The target was a rubrerythrin diiron-binding domain-containing protein from Thermococcus.

Target sequence: MKALERIEIRKAEVYRALLPLVPRDFKDDLKLLANHAERNAKLLREVDVPPNTKGMKEVEVALGFLEKALTDPEATVEDYYRYAIDAEEATARLYSELSMKAKSEKTRRLFRWLAEISREHAEILRRHLEMWEFMQESVEEEEIPEDLIEQWFEDIDL

Starting minibinder: PPTEEELEARWRELKKYLLYWQRVLREHPGDPAHVASARRFYLNREPEIKEAARALRAARRAQ

The predicted pose of the binder on its target:
Amino acid sequence: MKALERIEIRKAEVYRALLPLVPRDFKDDLKLLANHAERNAKLLREVDVPPNTKGMKEVEVALGFLEKALTDPEATVEDYYRYAIDAEEATARLYSELSMKAKSEKTRRLFRWLAEISREHAEILRRHLEMWEFMQESVEEEEIPEDLIEQWFEDIDL
Amino acid sequence: PPTEEELEARWRELKKYLLYWQRVLREHPGDPAHVASARRFYLNREPEIKEAARALRAARRAQ
């Protein structure tokens, strides 16, 4: 199995392993990220990749911390998301560097696209971490009448 | 079937998500990316949020 294909398979496995460990409202996004990683692994199976020892090592380190956190009984949801963000950002940097070294336009566009996917994944993960942190805050909430909820949805419907 | 306590906890949780997104939209008024993210959250969960409010209201009236 090629190194980049293996990285994307490991990401898919980690995101699925996170499902029982995160809030229910975060699970659909993590399933999507896992499915994207599997798709990316398939795309990378047939691509010849120039060596990039530094970028590969950065990804291996970040992903290794995430995998280790999954077996650490003291790891928190914050830990999972911080390590996952680091892994996706390292992956995005690696794909951007590979894009600049690619010899064909087709391969360059593929790596550029994969880098953008990894950045989008990092943004989703940052949102989840932000929401998680907000949910942990001790905030005095105004009582929200159920009728007002319907008004909020009307206000955002276009 | 969920208890009233479970209904209250889920409703409180969903309200906190709504308050989070309201804060985001207040802090970034008119930003298309934040509006799109809030819409995706609301549209994906609108039936569940409305049902949670309805179910809790019904449970309280039955007492």

All structures and outcomes here were computed, with no affinity measurements behind them.

The first mutant was K15R/L19K. In binder helix 1, K15 had rested against target I144, and L19 against F134, E141 and I144. The modelled interaction weakened. R15 added contacts with W152 and the E142 backbone, but K19 retained only F134, suggesting that a charged side chain covered this largely nonpolar patch poorly.

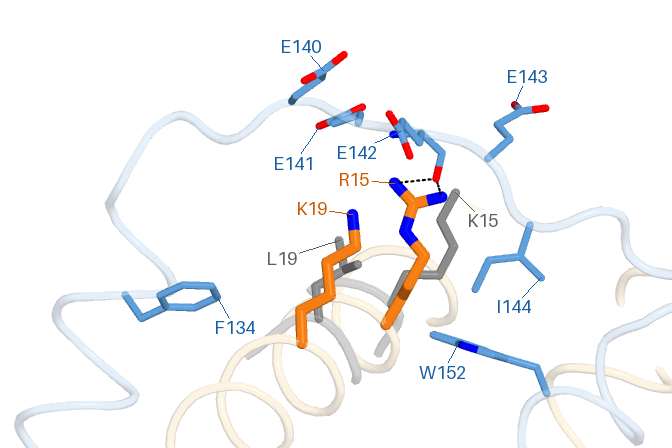
K15R/L19K near target F134, E142 and I144, with old side chains gray, new ones orange and target residues blue. These views use one predicted model apiece and draw its polar contacts as dashes; the text counts only contacts that most of the models share.

R12N/Y17H replaced R12, which grazed target E141, and Y17, which lay against D25, F26, M131 and M135. The modelled interaction became much weaker, with no reliable placement of the binder. The smaller, more polar histidine may have suited the methionine-rich surface less well.

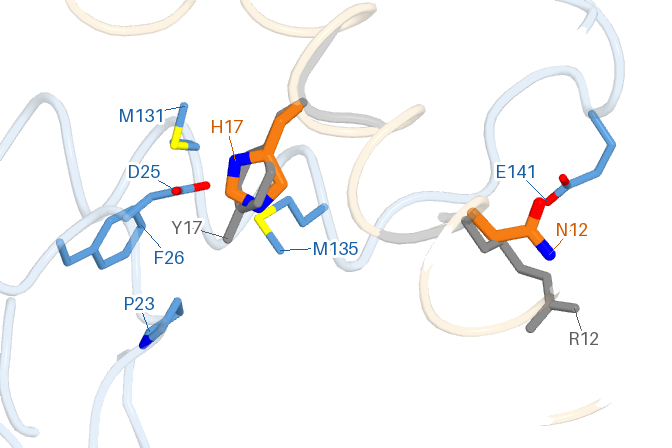
R12N/Y17H near target F26, M131, M135 and E141.

Y17A/L43A changed the same tyrosine along with helix 2 residue L43, which had no lasting target contact. Again the modelled interaction was far weaker and the arrangement uncertain. Loss of the tyrosine ring was the likely common cause, although L43A could have disturbed the binder's fold.

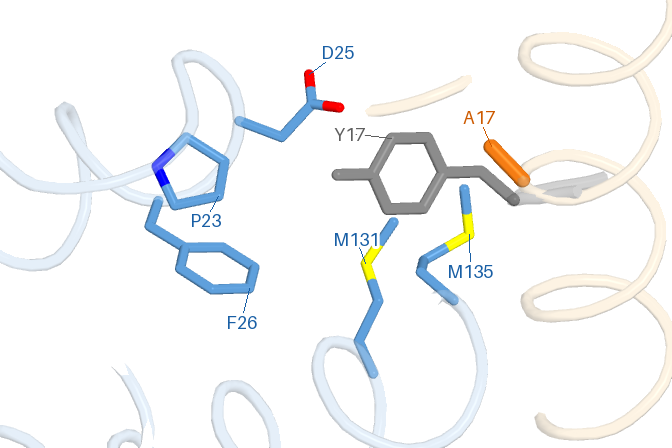
Y17A beside target D25, F26, M131 and M135.

In E13W/A53R, the original E13 touched target M135 near the similarly charged D25, while A53 in helix 2 touched E146. This mutant had a weaker modelled interaction. W13 reached W132 and R53 formed a salt bridge with E146, but binder L18 left W152. The added contacts did not explain the decline.

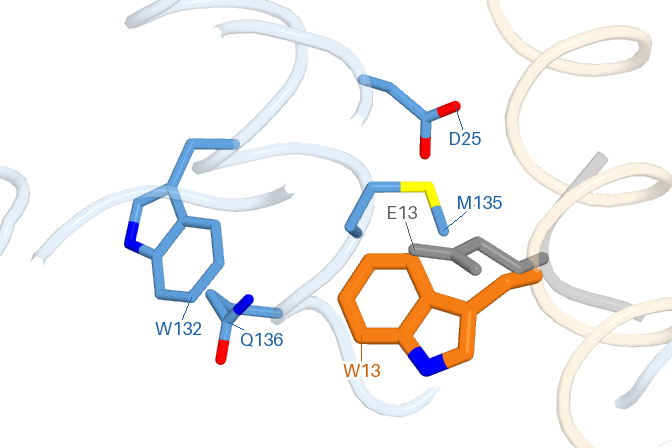
E13W near target D25, W132 and M135.

R10D/K16R altered two basic residues. R10 formed a salt bridge with target D25 and lay against R24, while K16 hydrogen-bonded to the M135 and E137 backbones. The modelled interaction weakened sharply, leaving no dependable complex. Aspartate may have repelled D25, or arginine may have fitted the backbone site poorly.

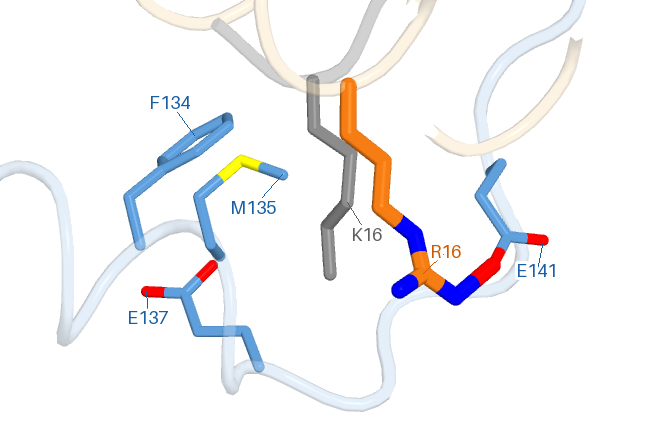
K16R near target F134, M135 and E137.

Q22L/F41W changed Q22 in helix 1, against target W152, and F41 in helix 2, against M131. The modelled interaction grew stronger, and this mutant became the baseline. Both positions kept their partners, and binder Y17 gained a hydrogen bond to D25. Leucine plausibly suited the tryptophan face better than an amide did, and W41 offered methionine a broader ring, but their contributions were not separated.

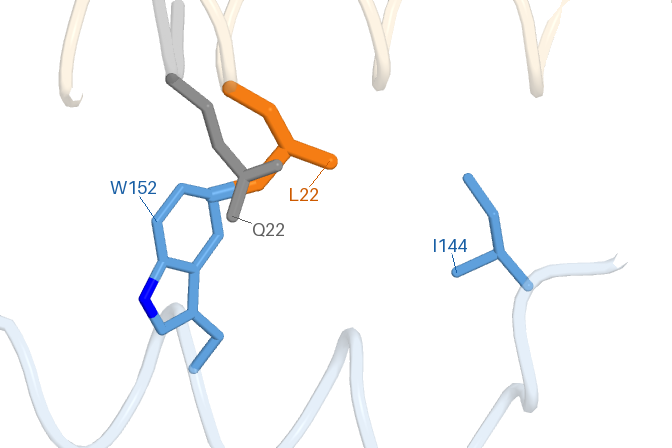
Q22L beside target I144 and W152.

E13G/L22S removed the glutamate near target D25 and the leucine against W152. A much weaker modelled interaction followed. G13 made no persistent contact, S22 only brushed L148, and binder R10 lost R24 and D25. Reduced nonpolar cover and a helix loosened by glycine could each have contributed.

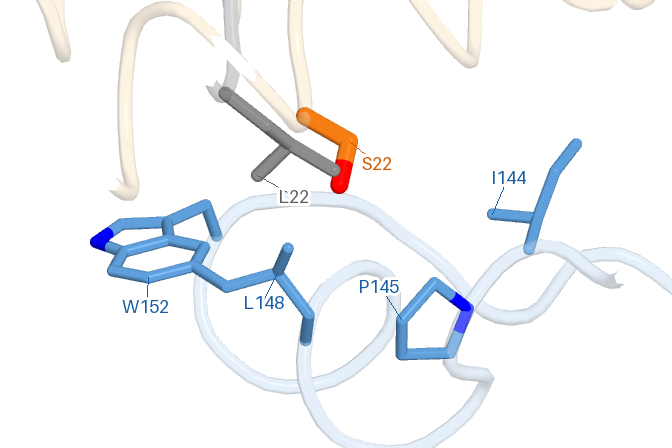
L22S near target L148 and W152.

R10Y/H34N replaced the arginine paired with target D25 and a helix 2 histidine that skimmed R127. The modelled interaction was far weaker. N34 hydrogen-bonded to R127, but Y10 found no stable partner, and binder W41 left M131 while gaining a bond to D25. The rearrangement may have cost more than the new bonds supplied.

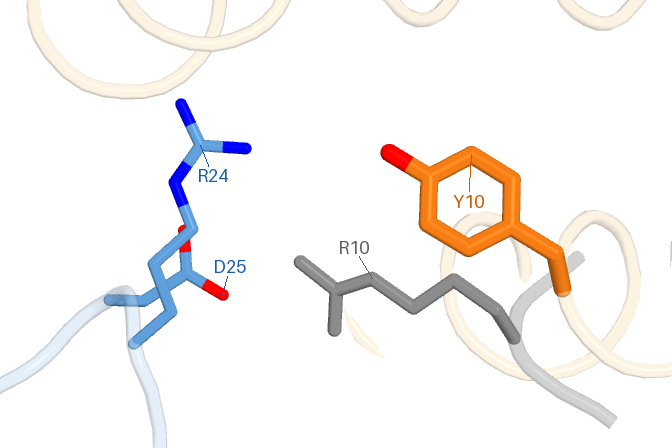
R10Y near target R24 and D25.

Next came Y20I/W21M/A38V. Y20 had hydrogen-bonded to target R127 and E130 and covered M131 and F134, W21 had leaned on R127, and A38 had grazed F153. The modelled interaction fell off steeply, and the binder could not be placed with confidence. Removing neighbouring rings while adding β-branched residues to both helices may have disrupted the fit.

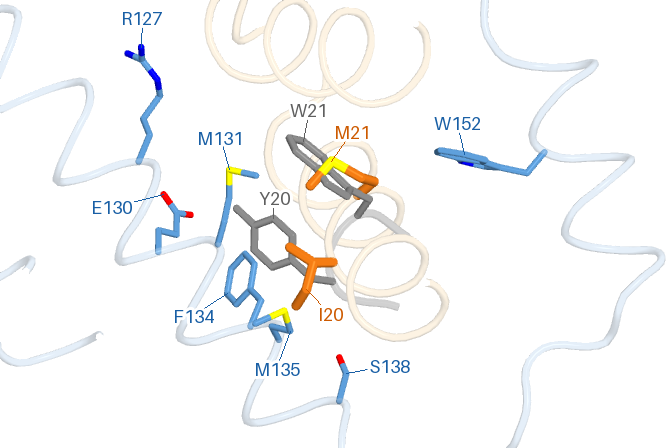
Y20I/W21M near target R127, E130, M131 and F134.

R12A/W21L/Q63S changed R12, now against target E141, W21, against R127, and the terminal Q63, which had no regular partner. The modelled interaction strengthened, making this the new baseline. None of the new side chains held a lasting target contact. Instead the binder shifted, bringing L18 onto I144 and W152 and H34 onto R127, while R10 left R24 and D25. Trimming bulky side chains perhaps allowed better seating.

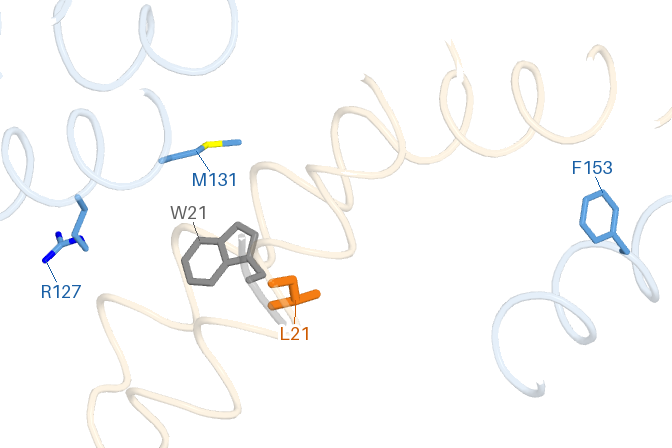
W21L near target R127, M131 and F153.

Y20P/S37D replaced Y20, bonded to target E130 and lying over M131 and F134, and helix 2 residue S37, bonded to R127. The modelled interaction was essentially unchanged, and the baseline was kept. The binder moved, with P20 contacting M131, F134 and M135 and D37 forming a salt bridge with R127, though close to acidic D29. These contacts may have offset the loss of binder K16's backbone bonds.

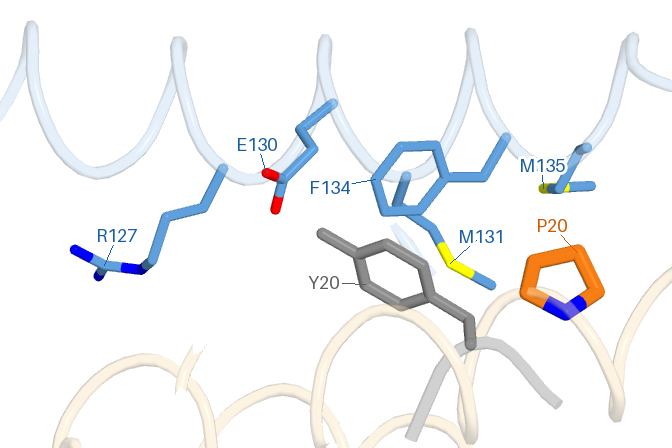
Y20P beside target M131, F134 and M135.

In Y17L/W41F/N44Q, the original Y17 bonded to target D25 and touched M131 and M135. W41 bonded to the D25 backbone and touched F26, R127, H128 and M131, while N44 skimmed R24. The modelled interaction was weaker. L17 kept only M131, F41 lost R127 and the hydrogen bond, and Q44 made only glancing contacts. As with the earlier replacements of Y17, losing its ring and hydroxyl was a plausible cause.

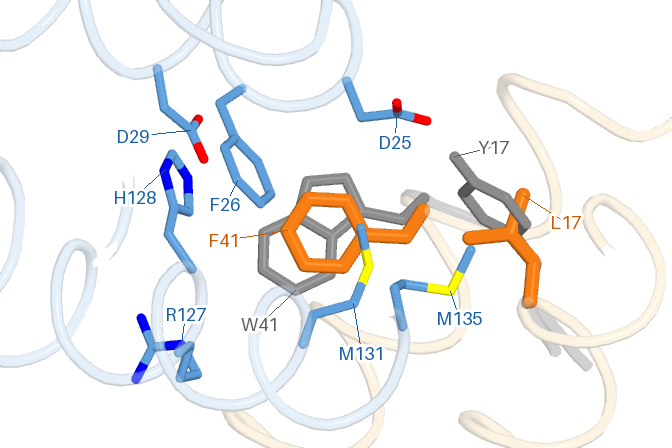
Y17L/W41F near target D25, F26, M131 and M135.

L19R/S37Y changed the leucine against target F134 and I144 and the serine bonded to R127. The modelled interaction weakened greatly. R19 added contacts with E141 and the E142 backbone, and Y37 bonded to D29, but the binder shifted and W41 lost D25 and F26. The larger side chains probably displaced it from a better fit.

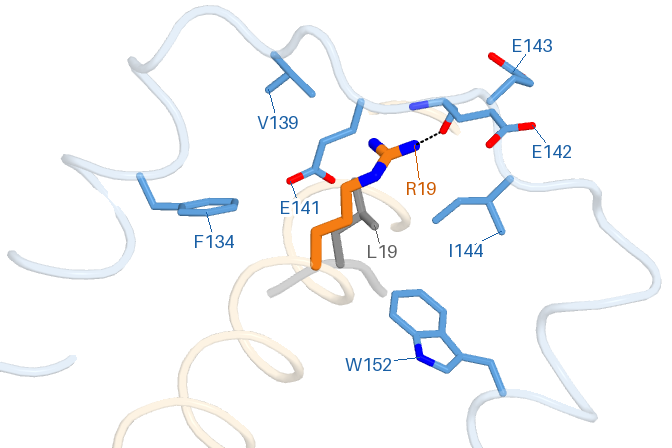
L19R near target F134, E141, E142 and I144.

K16Q/Y20H altered the lysine bonded to the target M135 and E137 backbones and the tyrosine spanning E130, M131 and F134. The result was a much weaker modelled interaction. Both new residues found backbone partners, Q16 at V139 and H20 at F134 and E137. However, the binder moved, pulling Y17 off M131 and L18 off I144 and W152, and the new bonds apparently could not repay that loss.

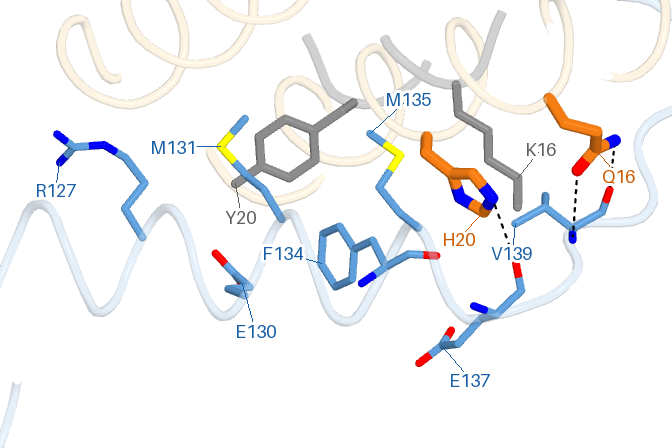
K16Q/Y20H near target F134, M135, E137 and V139.

K15R/H34L/N44R replaced K15, now only brushing target E142 and I144, H34, bonded to E130 and against R127, and N44, just within reach of R24. Here the modelled interaction was far weaker. R15 bonded to the V139 and E142 backbones and R44 paired with D29, but L34 hardly reached its neighbours, and binder S37 and W41 lost their hydrogen bonds. Leucine was probably a poor match for the charged R127 and E130.

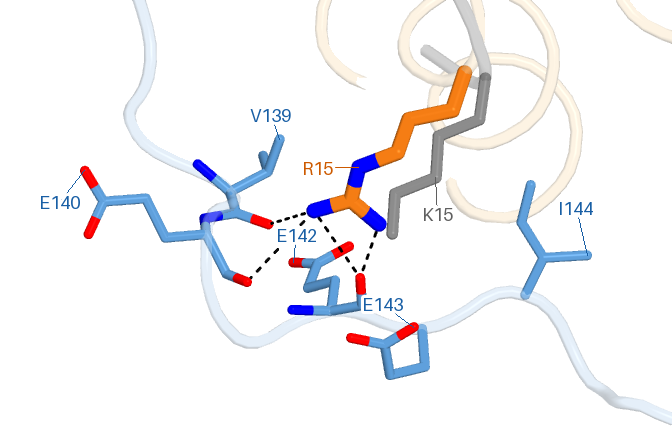
K15R near target V139, E142 and I144.

K15R/H34R/W41F changed the same lysine and histidine, together with the tryptophan lying between target D25 and M131. The modelled interaction stayed about level, so the baseline stood. R15 bonded to the E142 backbone, R34 formed a salt bridge with E130, and F41 kept most of the tryptophan's contacts. Binder Y42 gained a hydrogen bond to W152 while Y20 and S37 lost theirs. K15R and W41F were thus tolerable in this combination, and position 34 seemed to accept a polar partner for E130.

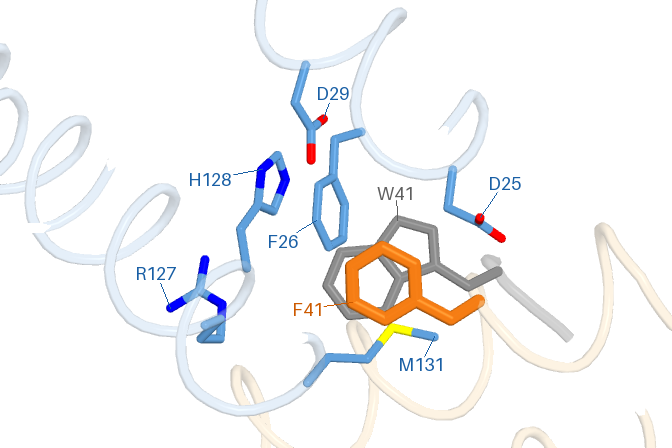
W41F near target D25, F26, H128 and M131.

The best design was the baseline carrying R12A/W21L/Q22L/F41W/Q63S. Its interface was confidently predicted, and its modelled interaction was far stronger than that of the starting design.

Final sequence: PPTEEELEARWAELKKYLLYLLRVLREHPGDPAHVASARRWYLNREPEIKEAARALRAARRAS

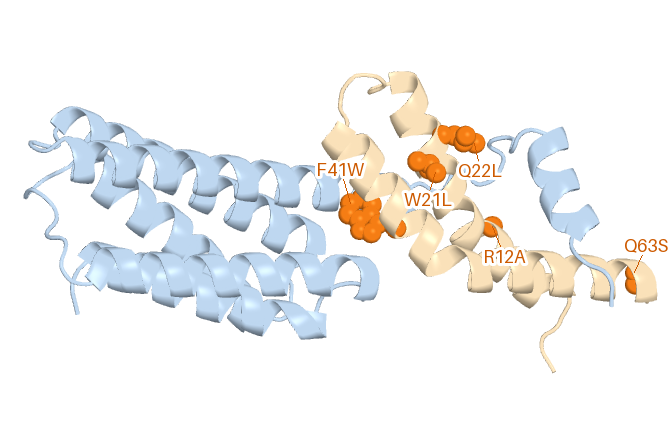
The final complex, with the target pale blue, the binder pale orange and side chains differing from the start as orange spheres.

The predictions favored nonpolar cover of two target surfaces. Around F26, M131 and M135, this came from tyrosine at binder position 17 and an aromatic residue at 41. Across F134, I144 and W152, it came from binder W11, L18, L19 and Y42. Leucine was also favored at 22, though it held no steady contact in the final model. Y20 spanned E130, M131 and F134, but gave way to proline without predicted loss when accompanied by S37D.

At the polar margins, the favored binder had K16 against the target M135 and E137 backbones, a hydrogen-bonding or basic residue at 34 for E130, and a small polar residue at 37 for R127. Binder R23, R40, R45 and E48 complemented target E137, D29, D25 and R24, respectively.

The predictions disfavored mutants that replaced Y17 or K16, put a positive charge at 19 or serine at 22, or placed leucine at 34 or tyrosine at 37, although none of these substitutions was tested alone. Extra hydrogen bonds and salt bridges generally brought no predicted gain when existing nonpolar contacts were lost.